User: The target is a bacterial anti-sigma factor antagonist: MFTKEMKDDVTIIKINQDRLDAVVAPDLKTELLLSVDNGVTNVLIDLSAVNYADSSGLGALLFGLRQLKNLGGQLKLLGANNRVMSLIKIARLEKHLPNFEEKETALKSFHADV
The starting binder is a nanobody, numbered sequentially along its chain: QVQLVESGGGLVQAGGSLRLSCAASGSTPRIVRMGWYRQAPGKERELVAAINLYRGNTYYADSVKGRFTISRDNAKNTVYLQMNSLKPEDTAVYYCAARQNPDDHPYWGQGTQVTVSS

In silico complex, binder last:
């Protein structure tokens, strides 16, 4: 369901599912909690395989964002398509859930400032 | 308002060591990350090392990995930069920076000169 790797103090969680919805959202929340418990503070969610998301999926992303911000960390998106980004924009969260097209650019953004 | 007090800079021979300190005062419960930047003459300021004050996660620029170590004293909101195996290329003004909120601009110290002679 998820692939994890770490580079430069960023944990990358790839969602290997077509849909980020109520079926996947609880598992994503669990994965984020486990990462935070293990000391992770910077997370990049790779959505490049995801074609659709709903409010449950968005809720899981916001859950992760809140957990990481409480620890001085950040959550960012990689490869979200127009459908997923439309949901985020309608919720007026695009400023809080920045989306990147290139993995290296996303990784560098976590350390552009202290 | 956060104020940053830097110390420990100076002149050292190549291969030597220095330890920089940066103490943050004012709004101590809200500081989430601290770090060190450096700027050599004619170059852009670059992030050298950073540490998350809640979890202790660290970041190092490739140019200093294995030679520099950032550490913290959370009781004092103070960070240290241990600089070992110094090279002339490490010569720069070193600036401490602190962030209270991930969405805000960091606070900056005045800088301390590190000069590494060959």
How does it sit?

Reply: All structures and effects on binding here are computed, not measured. The nanobody's R33, Y37, R99 and P106 surround the target's last residue, V114, with Y37 and R99 hydrogen bonding to its backbone. Framework L47 and CDR2's Y59 lie against target H111. Elsewhere in CDR2, N52 and Y54 meet target L71, while R55 and N57 reach the loop around G39. Nanobody V32 and P102 touch target G72, and K65 and D103 form salt bridges with target D8 and K69, respectively. This design is the first reference, and any mutant that beats the reference replaces it.

User: Is the V32T/P102D mutant a stronger binder?

Reply: Yes, it is predicted to be stronger, and becomes the reference. In CDR1, T32 keeps valine's contact with target G72, while CDR3 position 102 shifts from G72 to Q74. Nanobody R33 gains hydrogen bonds to the backbones of G72 and V114, and L47 moves from H111 to D113. The N57 bond to G39 and the K65 salt bridge disappear. The new backbone bonds may outweigh those losses, but neither substitution can be credited alone.

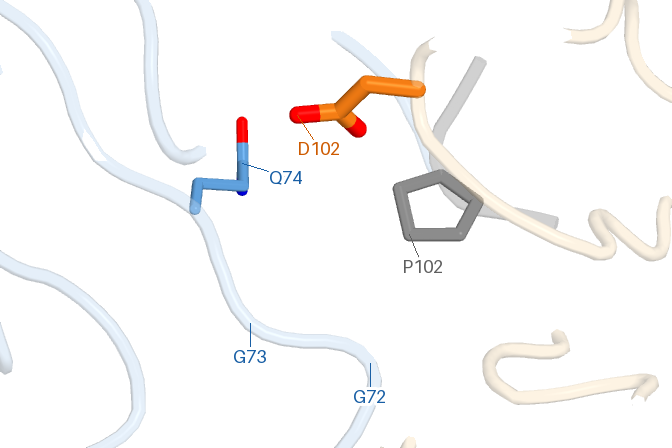
P102D is shown near target G72, G73 and Q74, with the old side chain gray, the new one orange and target residues blue. Dashes in these pictures mark polar contacts in a single prediction; the discussion ignores those that don't recur across predictions.

User: What is the expected binding outcome of T32N/G35L/Y59T/D102L?

Reply: Probably greatly diminished binding, with no reliable pose. The substitutions alter the residues touching target G72 and Q74, remove the ring resting on H111, and put leucine where glycine grazes V114. Crowding near V114 is one possible cause.

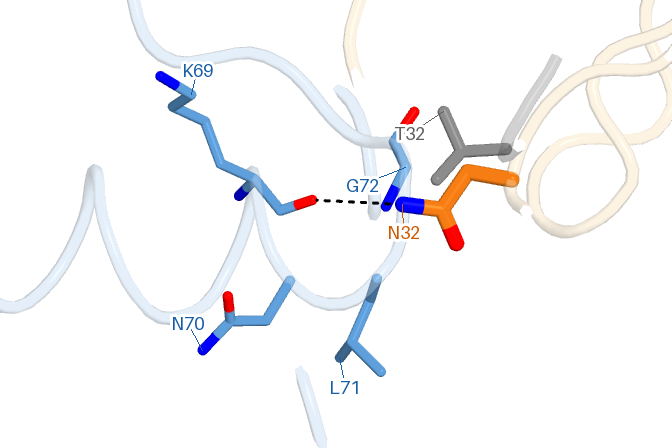
T32N is shown with target K69, N70, L71 and G72.

User: Following N52T/L53I/R55V/N101L, how does the binder compare with the reference?

Reply: It is predicted to bind better, so all four carry forward. In CDR2, V55 gives up arginine's hydrogen bond to the target's V36 backbone but keeps G39 and T41 and adds L71, a suitably nonpolar partner. T52 loses asparagine's backbone bonds to L71 and G72, and I53, like the leucine, makes no steady contact. L101 in CDR3 still lies against K69.

Nanobody N57 regains its bond to G39, and R99 and D102 form salt bridges with target D113 and R66, respectively, although some packing against G72 and L71 is lost. The gain belongs to the set as a whole.

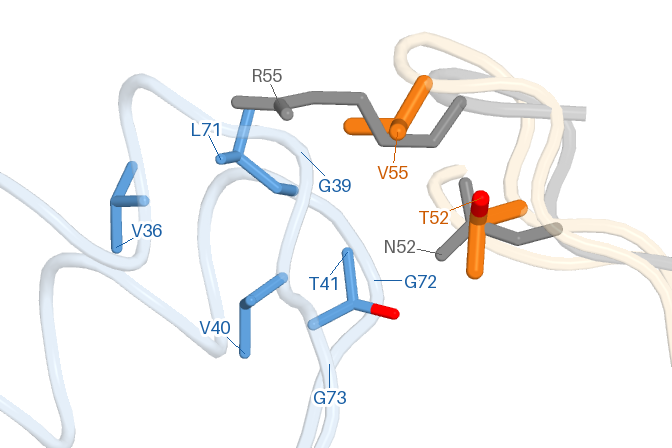
R55V and N52T are shown with target V36, G39, T41, L71 and G72.

User: What is the binding consequence of N57Y?

Reply: Decline, and a steep predicted one, leaving no dependable pose. N57 in CDR2 hydrogen bonds to target T41 and the G39 backbone. Tyrosine probably cannot reproduce the short reach of that amide.

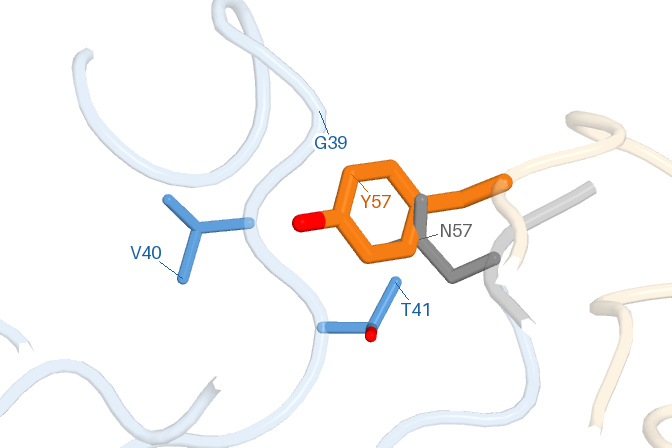
N57Y is shown with target G39, V40 and T41.

User: Does R33V/T52H/V55F/L101Y undermine what the reference does well?

Reply: Yes, severely: predicted binding falls and the placement becomes uncertain. Valine cannot replace R33's hydrogen bond to target G72 and may not reach V114. Meanwhile, rings replace smaller side chains near L71 and K69. Any of these could contribute.

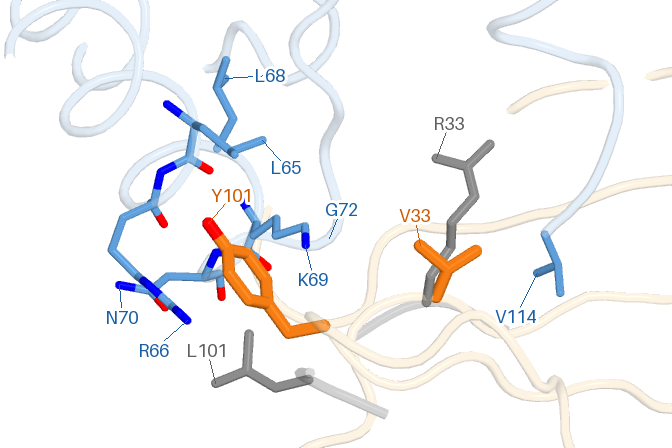
R33V and L101Y are laid onto the reference pose, with target R66, K69, G72 and V114 among the residues drawn.

User: Is R33H/V55F/L101Q a stronger binder?

Reply: No, it is predicted to be far weaker and has no trustworthy pose. Histidine shortens position 33's reach toward target V114, and glutamine puts a polar group against K69. As in the previous mutant, F55 may crowd the patch of G39, T41 and L71, though it is not tested alone.

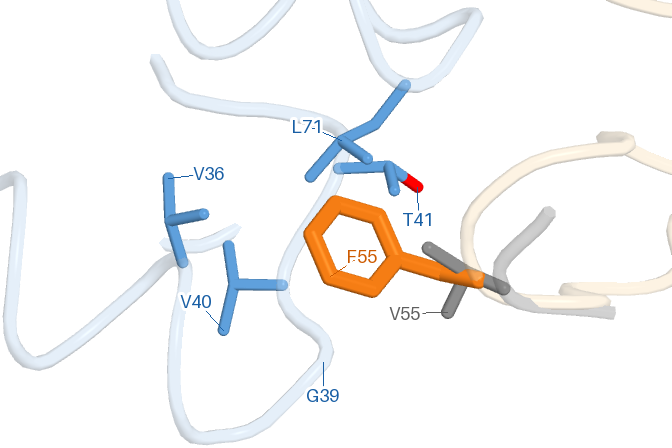
V55F is laid onto the reference pose beside target V36, G39, V40, T41 and L71.

User: What should be expected from R99F?

Reply: Probably much poorer binding, without a settled pose. R99 in CDR3 forms a salt bridge with target D113, touches V114 and hydrogen bonds to its backbone. Phenylalanine offers neither charge nor a hydrogen bond donor, which likely suits this acidic chain end badly.

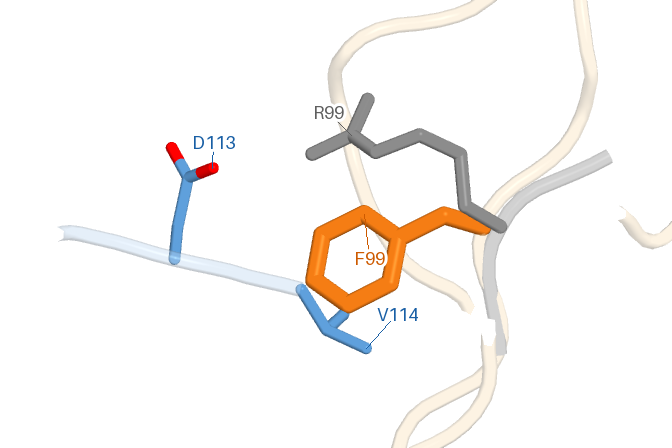
R99F is laid onto the reference pose beside target D113 and V114.

User: How does R33K compare with the reference?

Reply: It binds better in the prediction and becomes the reference. Lysine keeps the contact with target V114 but loses arginine's hydrogen bond to G72, so that bond appears dispensable. A slimmer positive side chain may fit better here, though the contacts alone do not explain the gain.

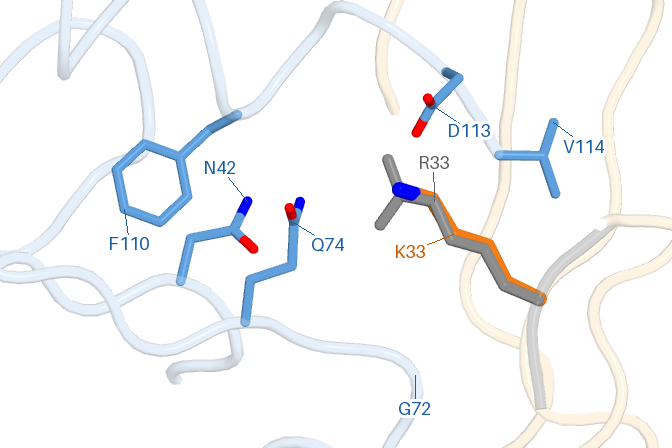
R33K is shown with target N42, G72, Q74, F110, D113 and V114.

User: Give a verdict on the effect of K33W/T52N/R99W.

Reply: Decline. The predicted loss is large, and no convincing pose emerges. Both positive side chains touching target V114 become bulky tryptophans. That seems a likelier cause than restoring N52 beside G72, since earlier designs dock with asparagine there.

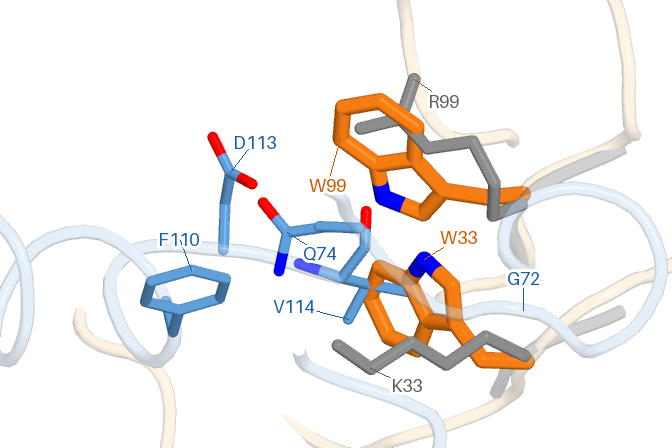
K33W and R99W are laid onto the reference pose beside target G72, Q74, F110, D113 and V114.

User: Does Y54F/L101F undermine the reference?

Reply: Yes, it lowers predicted binding. F54, like tyrosine, only brushes target N70 and L71. F101 extends leucine's K69 contact to R66 and N70, but nanobody T52 loses its contact with G72. Broader contact along this helix does not ensure a better interface.

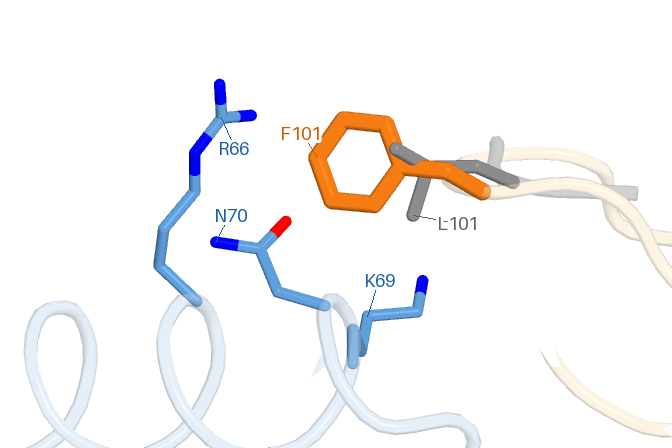
L101F is shown with target R66, K69 and N70.

User: Does G35T/V55L/D102G bind more strongly?

Reply: No, it is predicted to be much weaker, and it docks differently. L55 meets target N38 instead of valine's G39, T41 and L71. T35 loses glycine's light touch on V114, and G102 grazes K69 where aspartate has no steady partner in the reference. Extra bulk at 35 or 55 may displace the nanobody.

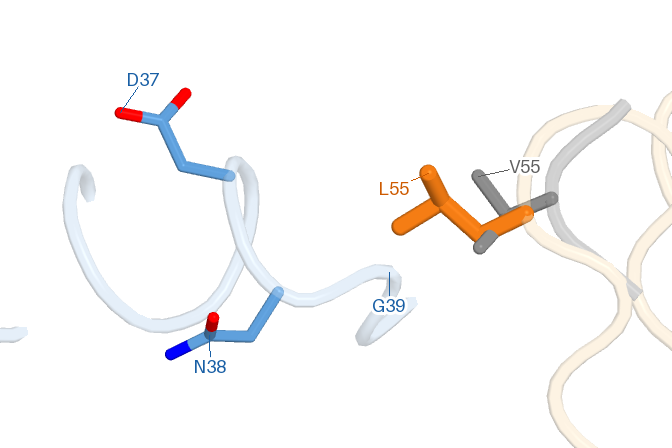
V55L is shown near target D37, N38 and G39, with the old binder laid onto the new pose.

User: What is the likely outcome of V55F/Y59V/L101P/D102N?

Reply: Probably a large loss of binding, with no credible pose. The mutant enlarges position 55 beside target L71, removes the ring against H111, and neutralizes position 102. Proline also replaces the leucine against K69 and may bend CDR3. These effects cannot be separated.

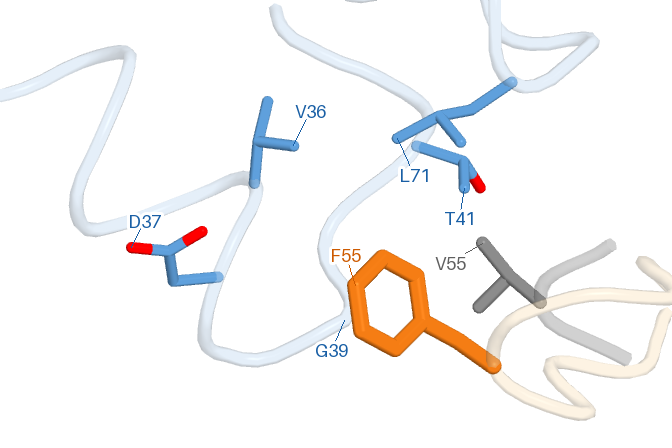
V55F is shown with target V36, D37, G39, T41 and L71.

User: How does the binder compare after G35F/R99Y?

Reply: It is predicted to bind far worse than the reference and cannot be placed reliably. Both positions face target V114. A ring at 35 may fill the space glycine leaves, while tyrosine lacks R99's charge and may miss its backbone bond.

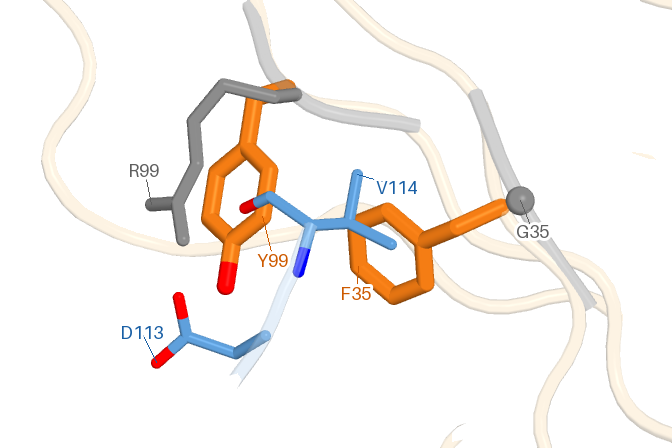
R99Y and G35F are laid onto the reference pose beside target D113 and V114.

User: What does D102Y do to binding?

Reply: Decline, according to the prediction. Aspartate has no steady contact in the reference, yet tyrosine only skims target N70, and nanobody T52 loses its G72 contact. Negative charge may help near the target's R66 and K69, as the earlier salt bridge suggests.

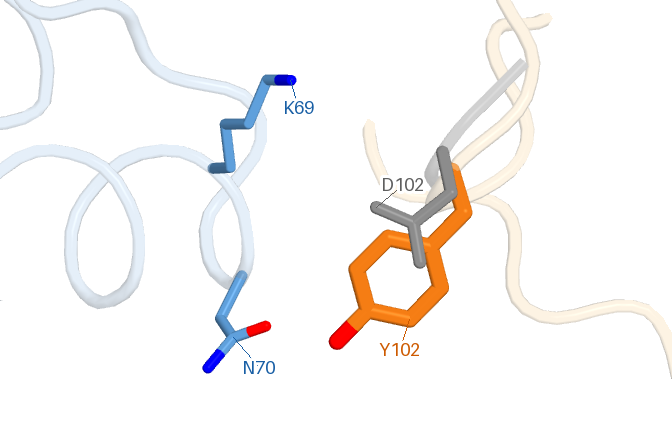
D102Y is shown with target K69 and N70.

User: Does G35E/V55L/Y59K/L101G undermine the reference?

Reply: Yes, heavily in the prediction, and the pose is unresolved. Glutamate adds bulk and negative charge near the target's acidic end, and leucine lengthens the side chain by L71. The ring against H111 and the side chain against K69 are also removed. No single cause stands out.

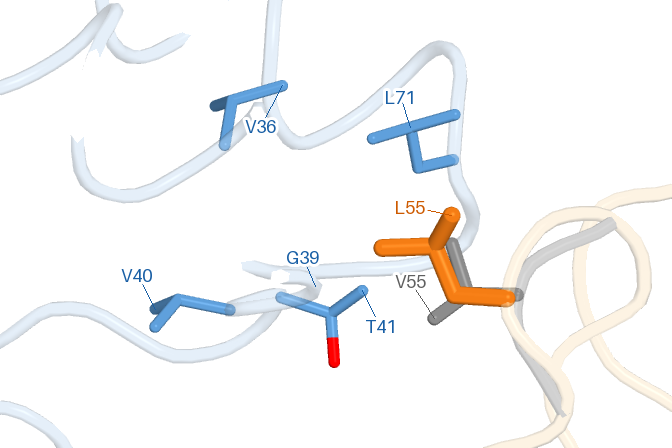
V55L is laid onto the reference pose beside target V36, G39, V40, T41 and L71.

User: Is T28V/Y54I/D103E a stronger binder?

Reply: Yes, it is predicted to be stronger, and becomes the reference. I54 in CDR2 settles against target L71, which tyrosine only brushes. Positions 28 in CDR1 and 103 in CDR3 make no steady contact before or after. The nonpolar pairing with L71 is the plausible source, though it is not isolated.

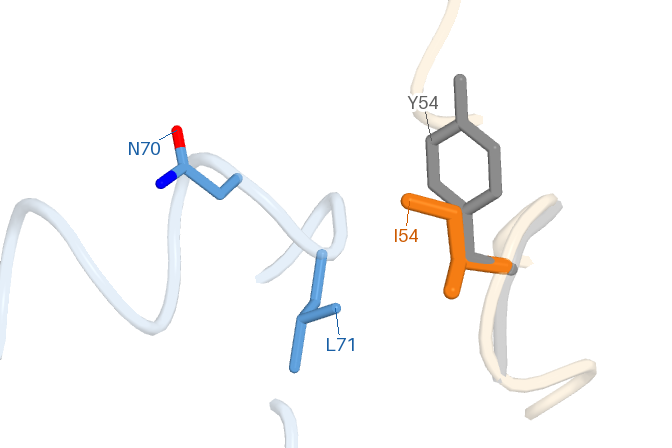
Y54I is shown with target N70 and L71.

User: What is the expected outcome of T52I/R99I?

Reply: Probably sharply diminished binding, with no reliable placement. I52 adds bulk where threonine lightly touches target T41, L71 and G72. I99 cannot make arginine's hydrogen bond to the V114 backbone, and that loss may be enough, given R99F.

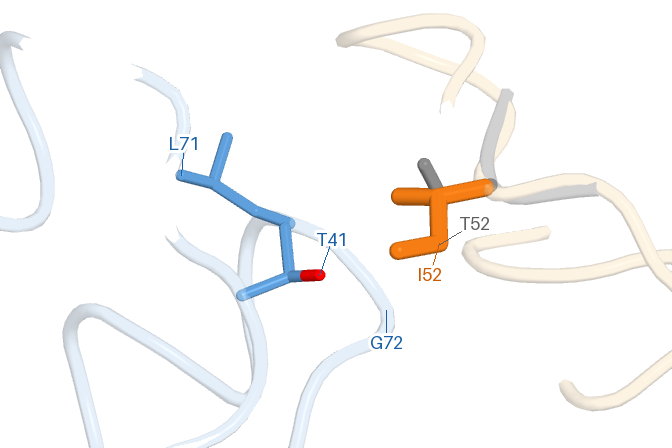
T52I is laid onto the reference pose beside target T41, L71 and G72.

User: Which design is best overall?

Reply: The reference established by T28V/Y54I/D103E, which has a confidently modelled interface and is predicted to bind far better than the start. It also carries V32T, R33K, N52T, L53I, R55V, N101L and P102D.
Its sequence is: QVQLVESGGGLVQAGGSLRLSCAASGSVPRITKMGWYRQAPGKERELVAAITIIVGNTYYADSVKGRFTISRDNAKNTVYLQMNSLKPEDTAVYYCAARQLDEDHPYWGQGTQVTVSS

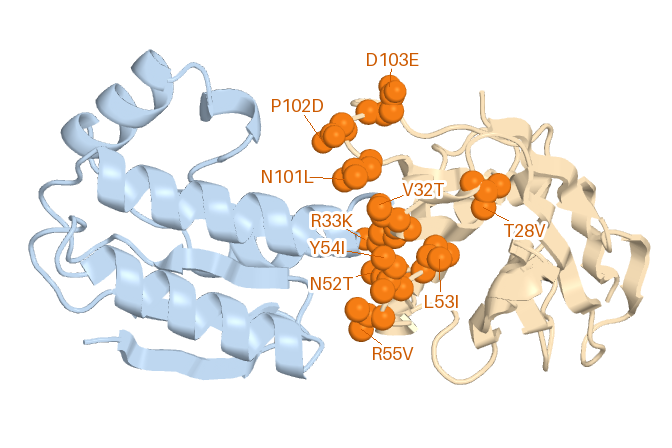
The final complex shows the target in pale blue and the binder in pale orange, with side chains that differ from the start as orange spheres.

User: What does this target want from a binder?

Reply: The predictions favor a polar grip on its chain end. Nanobody Y37 and R99 hydrogen bond to the V114 backbone, and K33 to that of D113, while L47 and Y59 rest against D113 and H111. In CDR2, they favor the short amide of N57 for target G39 and T41, and compact, branched I54 and V55 against L71. In CDR3, L101 lies along target K69, and acidic D102 pairs with R66 in the final model.

They disfavor aromatic replacements for R99, N57 or D102. Every mutant that enlarges G35 or V55, or replaces Y59, also fares much worse, although those substitutions always come with others, so they are cautions rather than firm rules.